Designing a minibinder against dUTP diphosphatase

The target is dUTP diphosphatase, with the sequence: MRVKLDNYARLPKRAHPIDAGLDIKTPKNIFVPARGSVVVDTGVHIELPDGTVGLLKSKSGLNLKHGITCEGVIDEGYTGSIMAVLRNESDTPKLFYRGDKICQLLIIPVIYEDAELAEEIEGGERGDNGFGSTRRR

The starting minibinder is: MKFSKKATKVIQEFLDVPEGEEYMKAIDAGDEEKAKKLEISDKKLFKKFKKAMKSGNGQKIEVVQ

Nothing here has been tested at the bench: all structures and effects on binding are computed predictions.

Trial 1. If we can afford only variants that improve binding, does F3M/I11L/I61L/V64I qualify?

Result: It doesn't; predicted binding falls sharply. In the starting binder, Phe3, Ile11 and Ile61 all rest against target Phe31, while binder Val64 meets target His66, Lys94 and Phe96. The variant cannot be placed reliably on the target. Every substitution stays hydrophobic, so shape probably matters as well as greasiness, though no single change can be blamed. The start remains the working design.

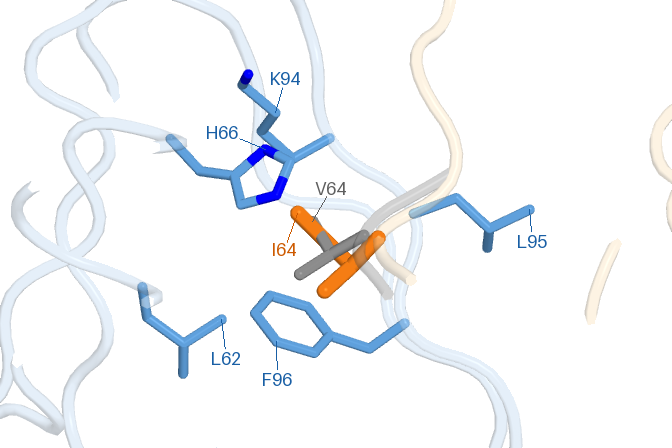
V64I near target Leu62, His66, Lys94, Leu95 and Phe96, with the old side chain gray, the new one orange and target residues blue. These views use one predicted model apiece and draw its polar contacts as dashes; the text goes by what most predictions agree on, which may be fewer bonds.

Trial 2. Is T8V/I27M/G56S better, worse or the same as the working design?

Result: Better, by prediction, and all three substitutions are kept. In the binder's first helix, Val8 lies against target Phe31 and Pro33 just as threonine does. Trading a hydroxyl for a methyl plausibly suits that nonpolar patch, but its effect is not isolated. Binder positions 27 and 56 make no lasting contact before or after, and binder Gln59 lets go of target Asp91 and Pro93.

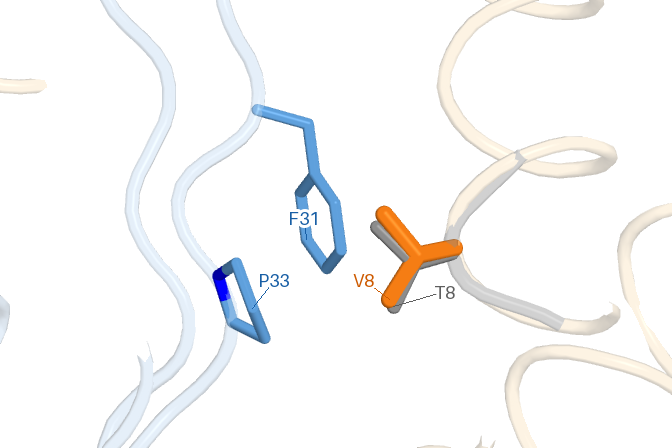
T8V beside target Phe31 and Pro33.

Trial 3. Would N57G help or hurt the interaction?

Result: It is predicted to help, and is carried forward. Neither residue at this binder loop position holds onto the target, but nearby Gln59 recovers its hydrogen bond to the backbone of target Asp91 and its contact with Pro93. Glycine allows backbone angles that other residues resist, which may let the loop settle.

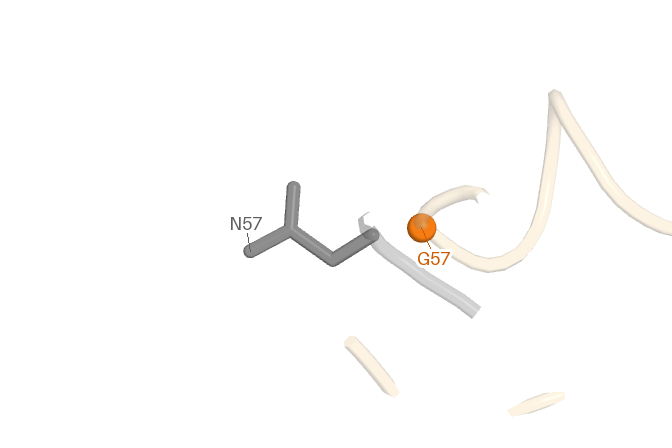
N57G, with no target residue near enough to draw.

Trial 4. How would you rate M24A as a change to the binder?

Result: Very harmful to predicted binding, and it is set aside. Met24 reaches from the binder's second helix to target Leu95; with alanine there, no dependable bound arrangement emerges. The likely reading is that, in this design, a lone methyl group leaves too little hydrophobic cover for Leu95.

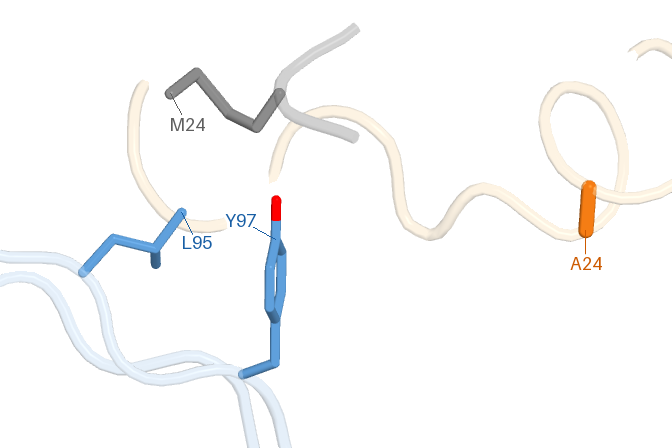
M24A laid onto the earlier design's pose, with target Leu95 and Tyr97.

Trial 5. What does I40M do to complex formation?

Result: It is predicted to leave it about the same, so the working design stands. Position 40 lies in the binder's third helix, where neither isoleucine nor methionine steadily engages the target.

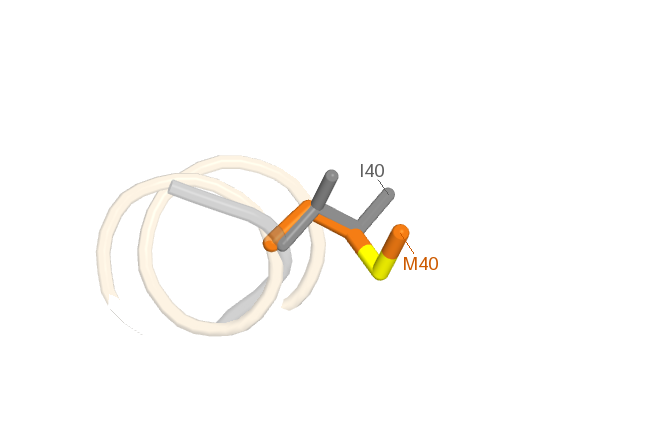
I40M, with no target residue within drawing range.

Trial 6. On a budget reserved for gains in binding, does F3W/V8E/L15Q/D16T earn a place?

Result: No; predicted binding drops steeply. Binder Phe3, Val8 and Leu15 gather around target Phe31, with Leu15 also reaching Leu95, while binder Asp16 only grazes target Asn29. The variant has no trustworthy placement and is discarded. Bringing a larger ring, a charge and a polar amide into a hydrophobic cluster probably disrupts it, although their shares are unknown.

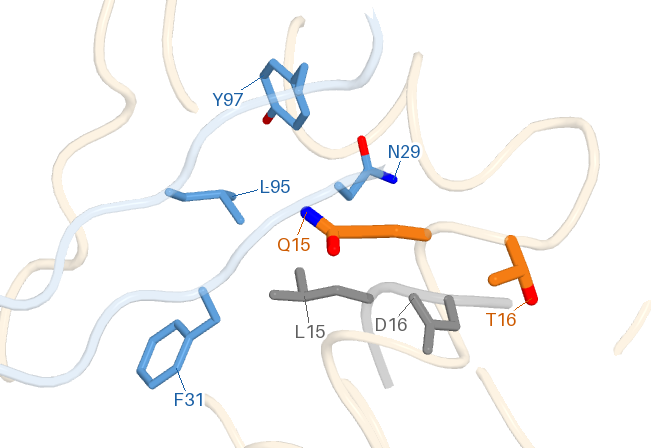
L15Q/D16T with target Asn29, Phe31, Leu95 and Tyr97.

Trial 7. Does M24A/D28K/F46Y/K54E bind better, worse or the same?

Result: Better, in the prediction, and it becomes the working design. Binder position 28, previously unengaged, now lays a lysine against target Tyr97 and forms a salt bridge with Asp100. Binder Ala24 touches Tyr97 instead of Leu95, and binder Met27 takes up Leu95, which may explain why alanine is now tolerated.

Binder Glu21 adds a hydrogen bond to target Tyr97 and leans on Arg98, while Tyr97 loses a backbone hydrogen bond from binder Lys25 and its contact with binder Val63. Positions 46 and 54, in the binder's fourth helix, stay out of steady contact. The gain belongs to the set as a whole.

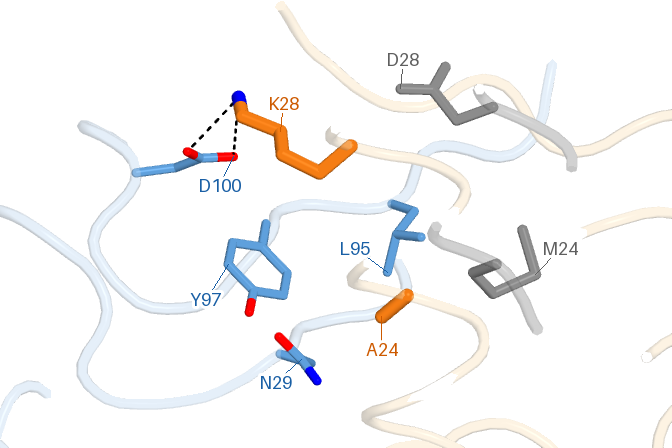
M24A/D28K with target Asn29, Leu95, Tyr97 and Asp100.

Trial 8. Does Q65Y help the interaction or hurt it?

Result: It is predicted to hurt badly, and is dropped. The binder's terminal glutamine only skims target His66, and tyrosine merely brushes that residue and target Leu62. Binder Glu62 gains contact with His66, but binder Met27 and Val63 both leave target Leu95. The bulky ring seems to unsettle other packing without finding a seat itself.

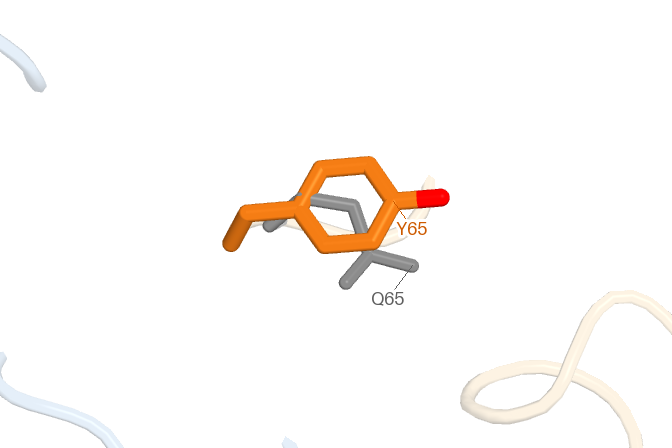
Q65Y, with no target residue close enough to show.

Trial 9. How should we rate I40M/K44E/L45K?

Result: Beneficial to predicted binding, and all three are adopted. None of these positions, in the binder's third and fourth helices, makes persistent target contact in either version, so the contacts do not explain the gain. The neutral result for I40M in trial 5 hints at the other substitutions, though the background has changed.

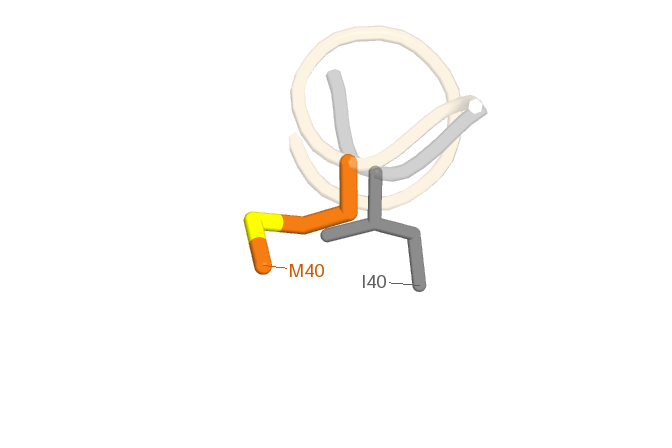
I40M, with no target residue near enough to appear.

Trial 10. What would you predict for complex formation with A24M?

Result: It is predicted to be disfavoured, so Ala24 stays. Methionine touches target Asn29 and Leu95 as well as Tyr97, and binder Leu15 gains packing against target Asn29 and Ile30. However, binder Met27 loses Leu95, binder Ile61 loses target Lys94, and binder Lys25 approaches the like charge of target Arg98. Read alongside trial 4, this suggests that the second helix needs a methionine at Leu95, but that Met24 and Met27 compete in this background.

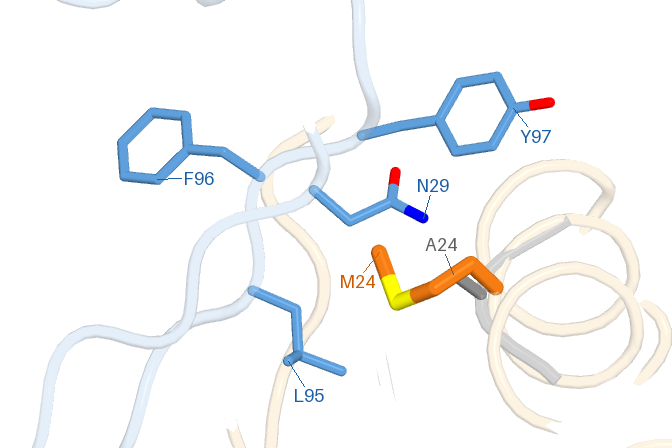
A24M with target Asn29, Leu95, Phe96 and Tyr97.

Trial 11. If only improved binders are worth paying for, does I11Y make the cut?

Result: It doesn't; predicted binding is far weaker. Tyrosine still meets target Phe31 from the binder's first helix, but binder Met53 loses its contact with that ring. Binder Leu15 also trades its backbone hydrogen bond to target Asn29 for simple packing. The larger side chain probably crowds the cluster, and Ile11 is retained.

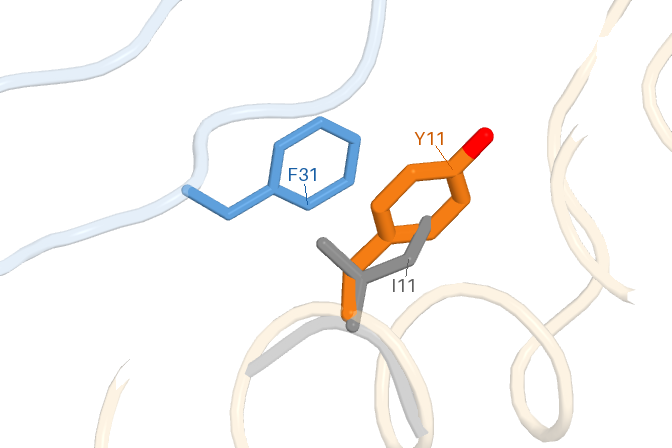
I11Y beside target Phe31.

Trial 12. Is V64Y better, worse or no different for binding?

Result: Worse, as modelled, so valine remains. This residue in the binder's tail keeps its backbone hydrogen bond with target Leu95 and its contact with Phe96, but exchanges target His66 and Lys94 for target Leu62 and Asp100. A compact side chain apparently fits a niche that the long ring overshoots.

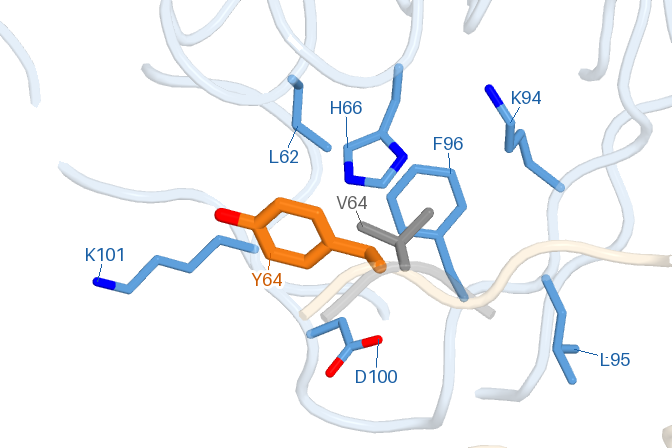
V64Y among target Leu62, His66, Lys94, Leu95, Phe96 and Asp100.

Trial 13. Would Q12L/L15M/K25L/K60I be a help or a hindrance?

Result: A major hindrance to predicted binding, and none of it is kept. Binder Gln12 hydrogen bonds to the backbone of target Asn29 and Phe31. Binder Leu15 covers target Phe31 and Leu95, binder Lys25 rests on target Tyr97, and binder Lys60 hardly reaches the target. The variant yields no convincing complex. A leucine side chain cannot supply glutamine's hydrogen bonds, which makes Q12L a suspect, though an unproven one.

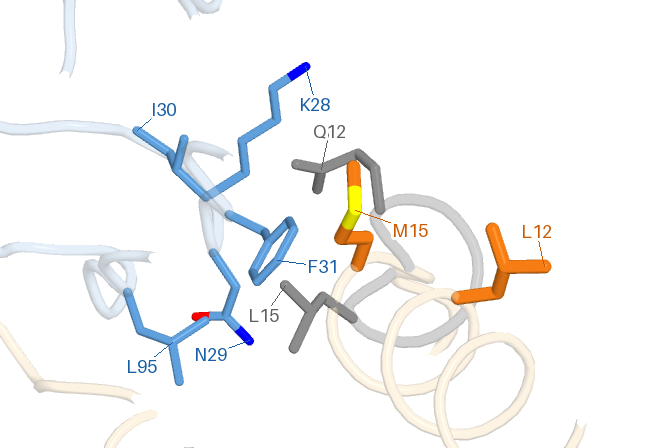
Q12L/L15M with target Lys28, Asn29, Ile30, Phe31 and Leu95.

Trial 14. What rating would you give D16E/K25R/K28D/V63I?

Result: Strongly harmful, by prediction, leaving the working design unchanged. Binder Glu16 gains a salt bridge to the target's Lys28, binder Arg25 stays against target Tyr97, and binder Ile63 reaches Tyr97 as well as Leu95. But the binder's own position 28, now aspartate, loses Tyr97 and the bridge to target Asp100. Binder Glu21 loses its hydrogen bond to Tyr97 and its packing with target Arg98, and binder Ala24 leaves Tyr97. Reversing the charge near Asp100 plausibly outweighs the gains, though it is not tested alone.

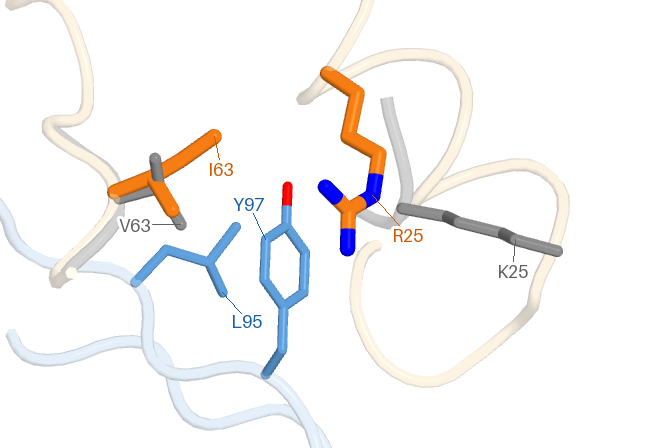
K25R/V63I with target Leu95 and Tyr97.

Trial 15. How does complex formation respond to M53R?

Result: It is predicted to be heavily disfavoured, so Met53 stays. From the binder's fourth helix, this methionine joins the cluster around target Phe31. With arginine, the binder's position on the target becomes uncertain, probably because a charged group is costly to bury among nonpolar neighbours.

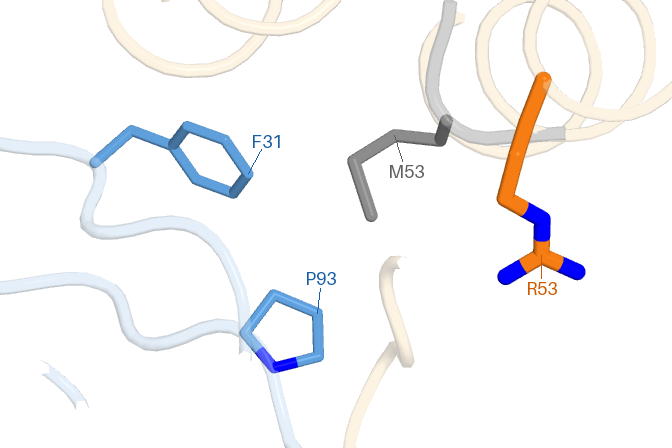
M53R laid onto the earlier design's pose, with target Phe31 and Pro93.

Trial 16. With funds only for tighter binding, does I61S/E62L/V63T qualify?

Result: It doesn't; predicted binding goes far down, and it is not adopted. Binder Ile61 nestles among target Phe31, Pro93, Lys94 and Leu95, whereas serine scarcely reaches Pro93. The binder's new Leu62 takes over much of that site, and Thr63 inherits Glu62's backbone hydrogen bonds to target Pro93 and Leu95. The salt bridge to Lys94 disappears, and binder Val64 loses target His66, Lys94 and its backbone bond to Leu95. The tail appears to slip by one residue, perhaps to refill the hydrophobic site.

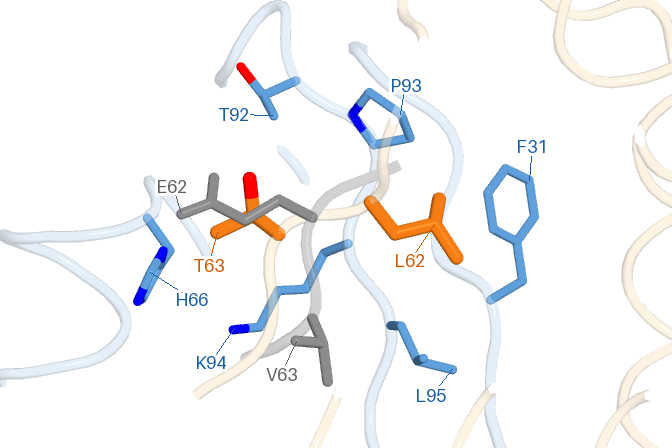
E62L/V63T with target Phe31, His66, Thr92, Pro93, Lys94 and Leu95.

The best design overall comes from trial 9 and carries T8V/M24A/I27M/D28K/I40M/K44E/L45K/F46Y/K54E/G56S/N57G. It is predicted to bind far better than the start, with a confidently modelled interface.

Its sequence is: MKFSKKAVKVIQEFLDVPEGEEYAKAMKAGDEEKAKKLEMSDKEKYKKFKKAMESSGGQKIEVVQ

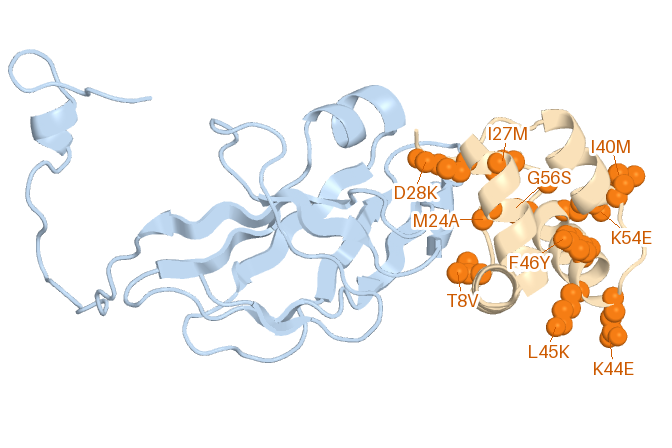
The whole final complex, with the target pale blue, the binder pale orange and side chains that differ from the start as orange spheres.

What, then, does this target want? The predictions favour a closely fitted hydrophobic cluster around target Phe31, built from binder Phe3, Val8, Ile11, Leu15, Met53 and Ile61. At its edge, binder Gln12 offers hydrogen bonds to the target backbone.

Along the binder's second helix, they favour a methionine covering target Leu95, here Met27 with a small Ala24 beside it. Binder Lys25 and Lys28 lie against target Tyr97, and complementary charges pair binder Glu21 with target Arg98 and binder Lys28 with target Asp100. In the tail, they favour binder Glu62 and Val64 pairing with the target backbone at Pro93 and Leu95, with the glutamate bridging to target Lys94 and the compact valine tucked against His66 and Phe96.

They disfavour charged or polar substitutions in the Phe31 cluster, tyrosine at binder positions 11, 64 or 65, and combinations that remove the bridge to target Asp100 or shift the tail's pairing. A new contact is worth having only when weighed against those it displaces.